Biochemist: The target is a diverged CheY-domain-containing protein from Clostridium: MSALVIGGDKLGKIKDELERRGFNKIEHISGRKSRDRKIRISNKAERADMVLVLTDFINHGVVTNLKNNVSNPNVIFSKKAWAFIEKALDGFTNTQIDSYF

The starting antibody Fv, numbered sequentially along each chain, is: VH: EVQLVESGGGLVQPGGSLRLSCAASGFTISPLFMNWVRQAPGKGLEWVGEILDKSKRYTTHYAESVKGRFTISRDDSKNSLYLQMNSLKTEDTAVYYCARLGNTVSFNHPELRNLAPWGQGTTVTVSS VL: DIVMTQTPLSLSVTPGQPASISCKSSQSLDYENTMIDLNWVLQKPGQSPQRLIYEVSNRSSGVPDRFSGSGSGTDFTLKISRVEAEDVGVYYCMQEEYGPTFGQGTKLEIK

Structure prediction before any mutation:
Amino acid sequence: MSALVIGGDKLGKIKDELERRGFNKIEHISGRKSRDRKIRISNKAERADMVLVLTDFINHGVVTNLKNNVSNPNVIFSKKAWAFIEKALDGFTNTQIDSYF
Amino acid sequence: EVQLVESGGGLVQPGGSLRLSCAASGFTISPLFMNWVRQAPGKGLEWVGEILDKSKRYTTHYAESVKGRFTISRDDSKNSLYLQMNSLKTEDTAVYYCARLGNTVSFNHPELRNLAPWGQGTTVTVSS
Amino acid sequence: DIVMTQTPLSLSVTPGQPASISCKSSQSLDYENTMIDLNWVLQKPGQSPQRLIYEVSNRSSGVPDRFSGSGSGTDFTLKISRVEAEDVGVYYCMQEEYGPTFGQGTKLEIK
Repeated sequence: MSALVIGGDKLGKIKDELERRGFNKIEHISGRKSRDRKIRISNKAERADMVLVLTDFINHGVVTNLKNNVSNPNVIFSKKAWAFIEKALDGFTNTQIDSYF
Repeated sequence: EVQLVESGGGLVQPGGSLRLSCAASGFTISPLFMNWVRQAPGKGLEWVGEILDKSKRYTTHYAESVKGRFTISRDDSKNSLYLQMNSLKTEDTAVYYCARLGNTVSFNHPELRNLAPWGQGTTVTVSS
Repeated sequence: DIVMTQTPLSLSVTPGQPASISCKSSQSLDYENTMIDLNWVLQKPGQSPQRLIYEVSNRSSGVPDRFSGSGSGTDFTLKISRVEAEDVGVYYCMQEEYGPTFGQGTKLEIK
């Protein structure tokens, strides 16, 4: 499975948890830089199995672009606090299991 | 044996329509993004379009040269990929391949990550 | 769209000698902590294309270790340490960062 994390300066604990959940391709974009290209972010977000958007310190234009231009149903917006992230990841895993059975 | 087999190519007049099929065997396409790629006579490879898997709502993307004229679809229960071509032009003359280009797979099939099959191609000739 | 430019367009090599093919993208393919989806594809005479290298430097299954890929930014390279007769064909680079686009191809021939 592939994951794209948008937001935060470092993955930290998120990387280890994604690996434990079976993500073998993990990408991270800070989402703060003015050089973030809408087409590139949208293309990566469209193709990932899961997109985790950490809303605390992300460029608002990136959030708007994802909401308007990405049709992937697995774009998940979460606060950076671990309890919110863990709940988001549990919700994704359950949705994927249901889709294949 | 892993295999992709295209069919449905032929001779068609400009403005005509043609439907290509691609049958997969030896693996399942259901967790994969699938692509059509074409090669005009004596030319290089040109990406035509893609269709994502069910978890991405079967989203499609197309090269600008075919957008609005070509439609990609799939039937995972038949392990098959399709290309509907409308309003054909002479510049659409090519060998058409179905292929898996990337290495991204859905949740349940990590073993398919490195599988990158190409079909043998089917020839489309658009000529008066 | 992103343009992929290959050099040379044709290459004639004595067996056992090295070969190198350059691929340049019109925009940087690097972006923070993301993987670079830059691939190399070989089409042997009379055959369908086959993937050699994915994500810049990873060999596909069954690809001999004389093939290696490298690069970053806009500049990528495929190297063959010792060309063999079976390596004849047309080599394409292909990027997937901005939707798939292929280079023009490099024809490798044996002298």

Structural biologist: The structures are modeled, and every effect on binding is a prediction, not a measurement.

Biochemist: Would heavy-chain F to G at position 107 bind better or worse than the start?

Structural biologist: Better, by prediction, so it becomes the parent sequence. This CDR-H3 residue gives up packing against target M1 and Q96 for a backbone hydrogen bond to target D49. Removing the ring may let the backbone approach.

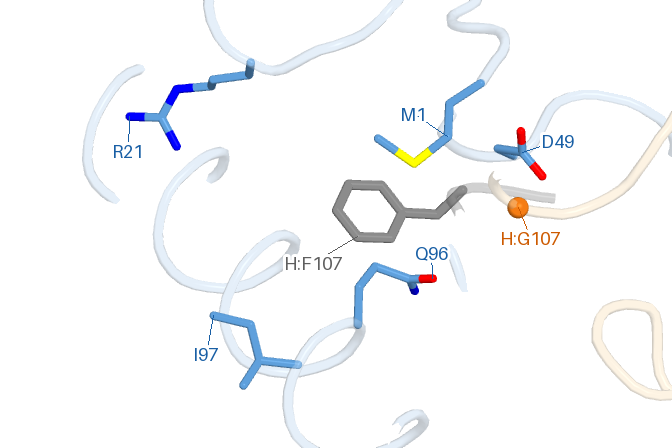
Heavy-chain F (gray) to G (orange) at position 107, with target M1, D49 and Q96 in blue. Only one of the repeated predictions is pictured each time, with dashes for its possible hydrogen bonds; the text counts only contacts that most of the models share.

Biochemist: Is heavy-chain L to W at position 52 a stronger or weaker binder?

Structural biologist: It is predicted to be on par with the parent sequence, so leucine stays. Leucine in CDR-H2 grazes target E46 and R47, while tryptophan meets target I39 in a shifted pose. Heavy-chain K56 gains a salt bridge to target E46, but lost contacts around target R47 may offset that.

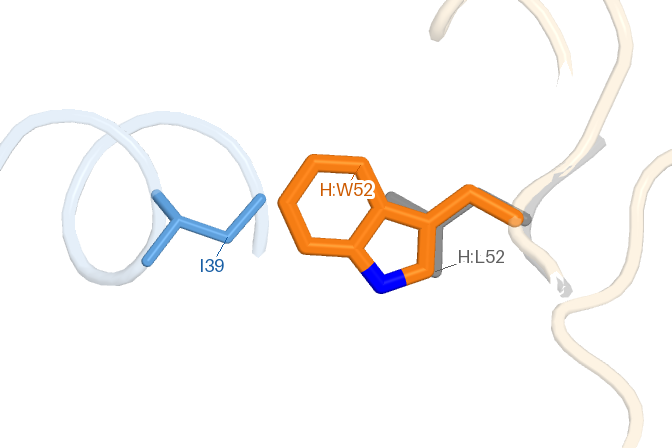
Heavy-chain L to W at position 52 beside target I39, with the old binder overlaid on the new pose.

Biochemist: Does heavy-chain R to N at position 113 disrupt association?

Structural biologist: No, predicted association improves, and the mutation is kept. The CDR-H3 arginine only brushes target N24, and asparagine has no lasting target contact. Light-chain E97 gains packing against target R40, but the contacts offer no clear explanation.

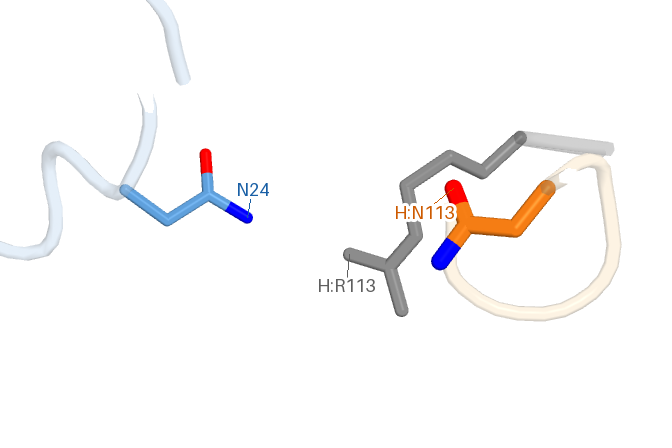
Heavy-chain R to N at position 113, with target N24.

Biochemist: Your verdict on light-chain Y to Q at position 31: tighter, looser or the same?

Structural biologist: About the same in the model, so tyrosine stays. Its ring in CDR-L1 rests against target I29, R40 and I41. Glutamine lies against I29 and R37 and hydrogen-bonds to R40, apparently an even trade.

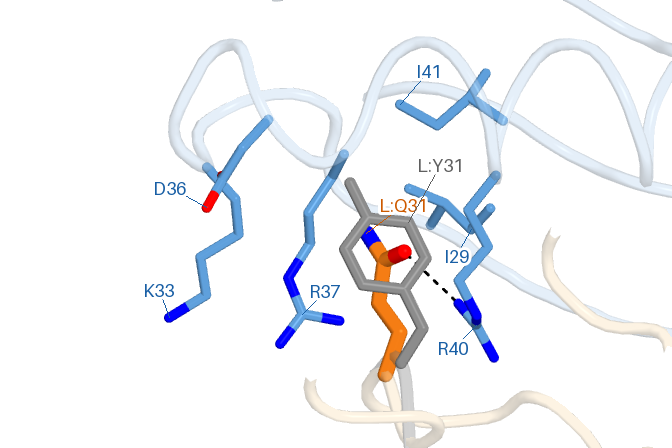
Light-chain Y to Q at position 31, with target I29, R37, R40 and I41.

Biochemist: Would skipping light-chain T to Y at position 34 mean missing a better binder?

Structural biologist: No, predicted binding declines, so it is dropped. Threonine fits against target E27, I29 and K44, whereas tyrosine keeps only E27. Nearby light-chain Y31 also loses target I29 and I41, suggesting that the bulk unsettles CDR-L1.

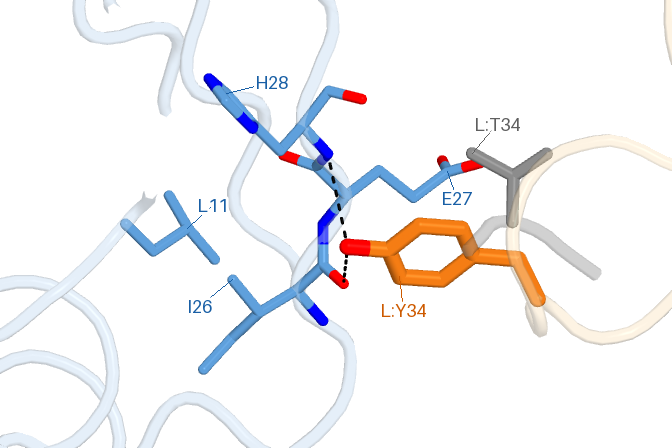
Light-chain T to Y at position 34 near target E27 and H28, with the old binder overlaid on the new pose.

Biochemist: Would heavy-chain F to D at position 33 bind better or worse?

Structural biologist: Far worse than the parent sequence, by prediction. The CDR-H1 ring lies against target R47, which aspartate hardly reaches. An opposite charge on so short a side chain seems a poor substitute for a broad packing surface.

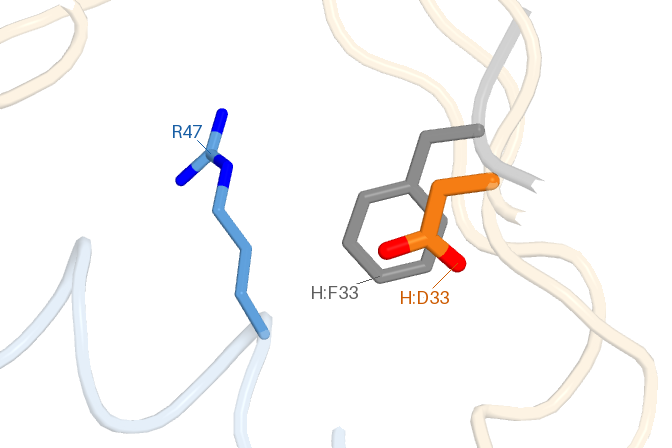
Heavy-chain F to D at position 33, with target R47.

Biochemist: Is light-chain M to W at position 35 stronger or weaker?

Structural biologist: Neither, as modeled, and methionine stays. Tryptophan adds packing against target K25 and E27, while both residues hydrogen-bond through their backbone to target E27 and K44. The backbone may matter more than the side chain here.

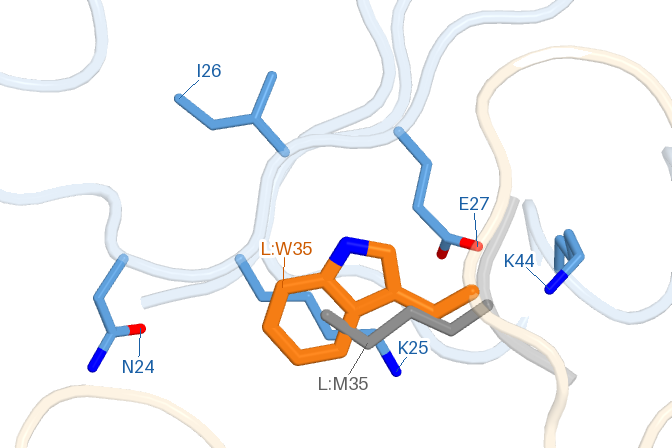
Light-chain M to W at position 35, with target K25, E27 and K44.

Biochemist: Does light-chain D to Y at position 37 disrupt association?

Structural biologist: No, it is predicted to promote association and joins the parent sequence. The CDR-L1 aspartate only skims target K44. Tyrosine hydrogen-bonds to target K25 and E27 and leans on K25. Its reach, and a hydroxyl that suits either charge, probably outweigh the hydrogen bonds lost elsewhere.

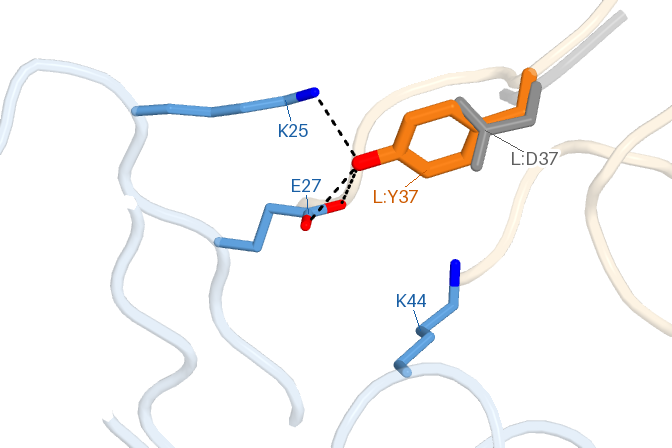
Light-chain D to Y at position 37, with target K25, E27 and K44.

Biochemist: And light-chain Y to E at position 37: tighter, looser or the same?

Structural biologist: Looser in the prediction, so tyrosine remains. Glutamate forms a salt bridge with target K25 but loses the ring's packing and the hydrogen bond to target E27. Charge pairing alone appears insufficient.

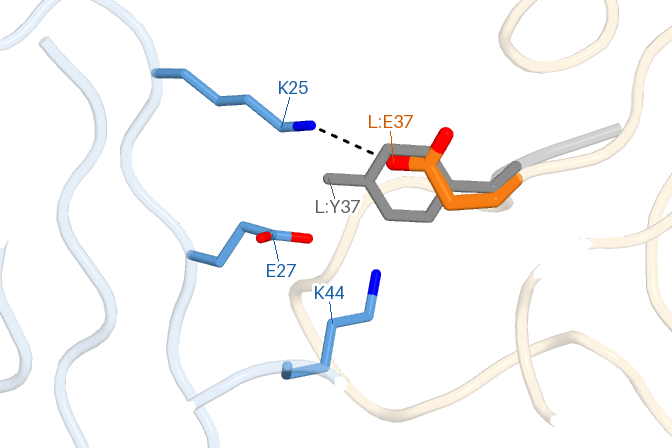
Light-chain Y to E at position 37, with target K25, E27 and K44.

Biochemist: Would skipping heavy-chain T to W at position 104 mean missing a better binder?

Structural biologist: Yes, predicted binding improves, and this step is carried forward. The CDR-H3 threonine scarcely reaches target R47, while tryptophan presses against both K25 and R47. The indole plausibly suits their long, positively charged side chains, although light-chain T34 and M35 lose some packing.

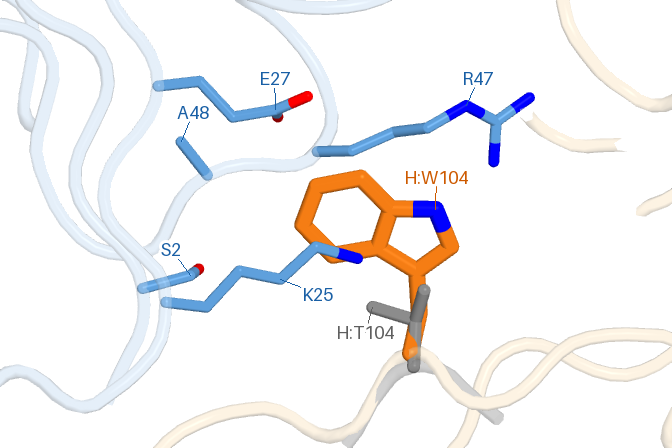
Heavy-chain T to W at position 104, with target K25 and R47.

Biochemist: Would light-chain Y to R at position 31 bind better or worse?

Structural biologist: Worse, the model says. In this parent sequence, tyrosine touches target I29, R37, R40, I41 and K44, while arginine finds no stable contact. Since neutral glutamine is tolerated in an earlier step, repulsion from this basic patch is a likely cause.

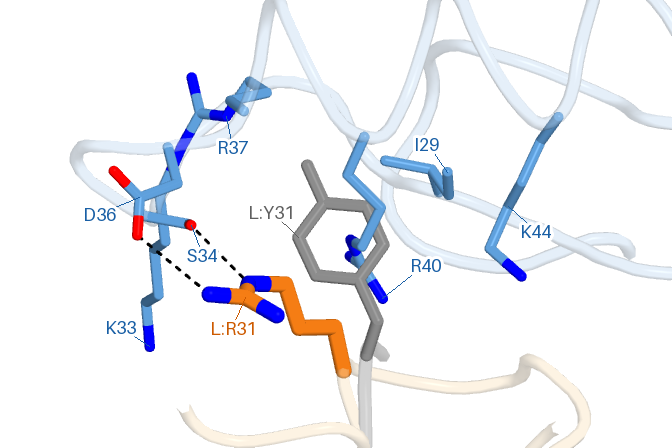
Light-chain Y to R at position 31, with target I29, R37, R40 and K44.

Biochemist: Is heavy-chain F to G at position 33 stronger or weaker?

Structural biologist: Far weaker, as predicted. Its contact with target R47 disappears, and heavy-chain W104 loses target K25. Together with the aspartate result, this suggests that the ring's packing is what matters.

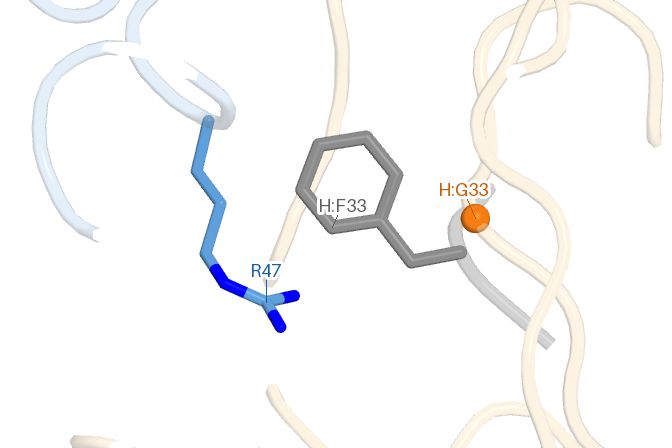
Heavy-chain F to G at position 33, with target R47.

Biochemist: Does light-chain L to D at position 29 disrupt association?

Structural biologist: Yes, predicted association weakens. Leucine makes only glancing contact with target R40, whereas aspartate lies against it and forms a salt bridge. However, light-chain Q27 and S28 lose their hydrogen bonds to that arginine, so leucine may help hold CDR-L1 in shape.

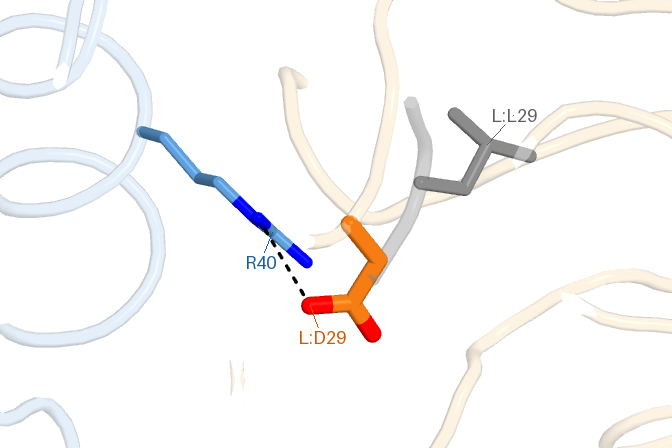
Light-chain L to D at position 29 beside target R40, with the old binder overlaid on the new pose.

Biochemist: Your verdict on light-chain T to Q at position 34?

Structural biologist: Far looser binding is predicted. Threonine nestles against target E27 and K44 and hydrogen-bonds to K44, while glutamine holds no steady contact. With tyrosine also unfavorable, this spot seems to need a compact residue.

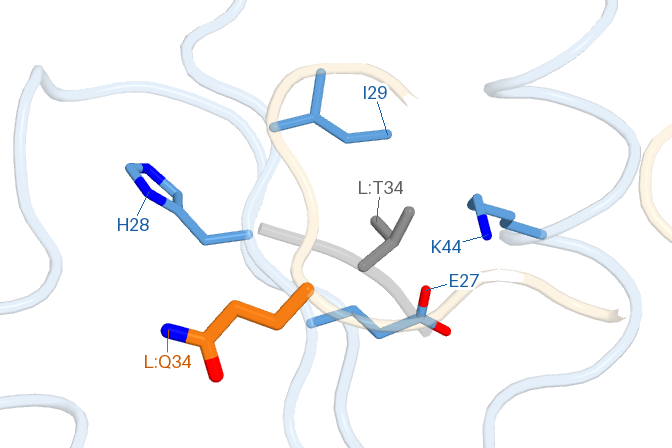
Light-chain T to Q at position 34, with target E27 and K44.

Biochemist: Would skipping heavy-chain L to Q at position 52 mean missing a better binder?

Structural biologist: No, predicted binding falls sharply. Leucine now rests against target E46, and the glutamine variant cannot be placed reliably, so contacts cannot explain the drop. The tolerance for tryptophan hints at a hydrophobic preference.

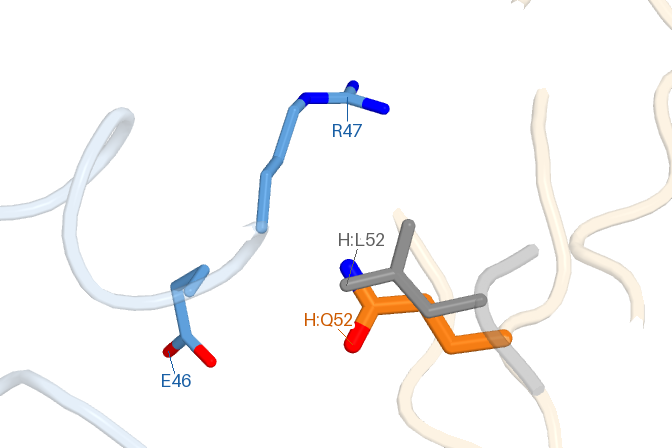
Heavy-chain L to Q at position 52, with target E46 and R47.

Biochemist: With heavy-chain W104 present, would light-chain Y to E at position 37 bind better or worse?

Structural biologist: Worse again, by prediction. Glutamate makes salt bridges to target K25 and K44 but sits near the negative E27, with which tyrosine forms a hydrogen bond. That repulsion may add to the cost of losing the ring.

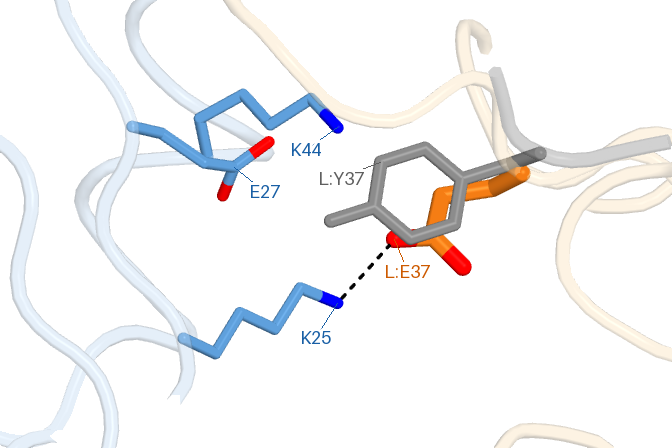
Light-chain Y to E at position 37, with target K25, E27 and K44.

Biochemist: Is heavy-chain E to P at position 50 stronger or weaker?

Structural biologist: Far weaker in the prediction. The CDR-H2 glutamate forms a salt bridge with target R47, and the proline variant has no dependable modeled pose. Losing the charge and constraining the backbone are both plausible causes.

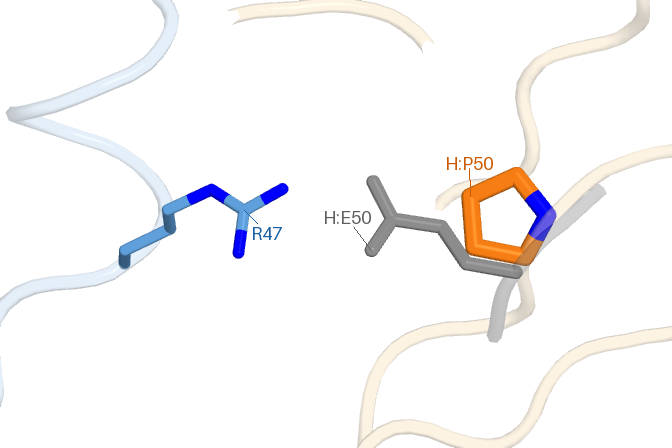
Heavy-chain E to P at position 50, with target R47.

Biochemist: Which design comes out best overall?

Structural biologist: The one combining heavy-chain G107, N113 and W104 with light-chain Y37. It is predicted to bind far better than the start, with a confidently modeled interface: VH: EVQLVESGGGLVQPGGSLRLSCAASGFTISPLFMNWVRQAPGKGLEWVGEILDKSKRYTTHYAESVKGRFTISRDDSKNSLYLQMNSLKTEDTAVYYCARLGNWVSGNHPELNNLAPWGQGTTVTVSS VL: DIVMTQTPLSLSVTPGQPASISCKSSQSLDYENTMIYLNWVLQKPGQSPQRLIYEVSNRSSGVPDRFSGSGSGTDFTLKISRVEAEDVGVYYCMQEEYGPTFGQGTKLEIK

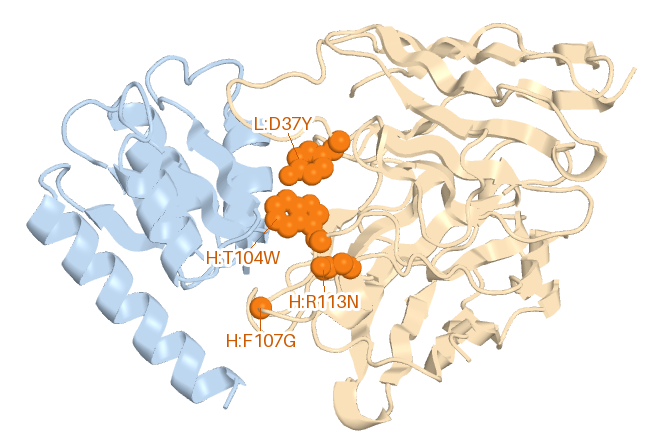
The final complex, with the target pale blue, the binder pale orange and side chains that differ from the start as orange spheres.

Biochemist: What does this target want from a binder?

Structural biologist: Around target R47, the predictions favor aromatic rings at heavy-chain 33 and 104 and a glutamate at heavy-chain 50. They also favor a hydrophobic residue at heavy-chain 52, and glycine at heavy-chain 107, whose backbone meets target M1 and D49. Heavy-chain N113 is preferred for no evident reason.

Along the target strand from K25 to I29 and the neighboring R40 and K44, they favor tyrosine or glutamine at light-chain 31, compact threonine at 34 and tyrosine at 37. Light-chain N33 and M35 add backbone hydrogen bonds to that strand, while light-chain E55 pairs with target K25, and light-chain E97 with target R40 and K44.

The predictions argue against removing the ring at heavy-chain 33, proline at 50 or glutamine at 52. They likewise disfavor arginine at light-chain 31, larger residues at 34, and acids at 29 or 37, even where these gain a salt bridge.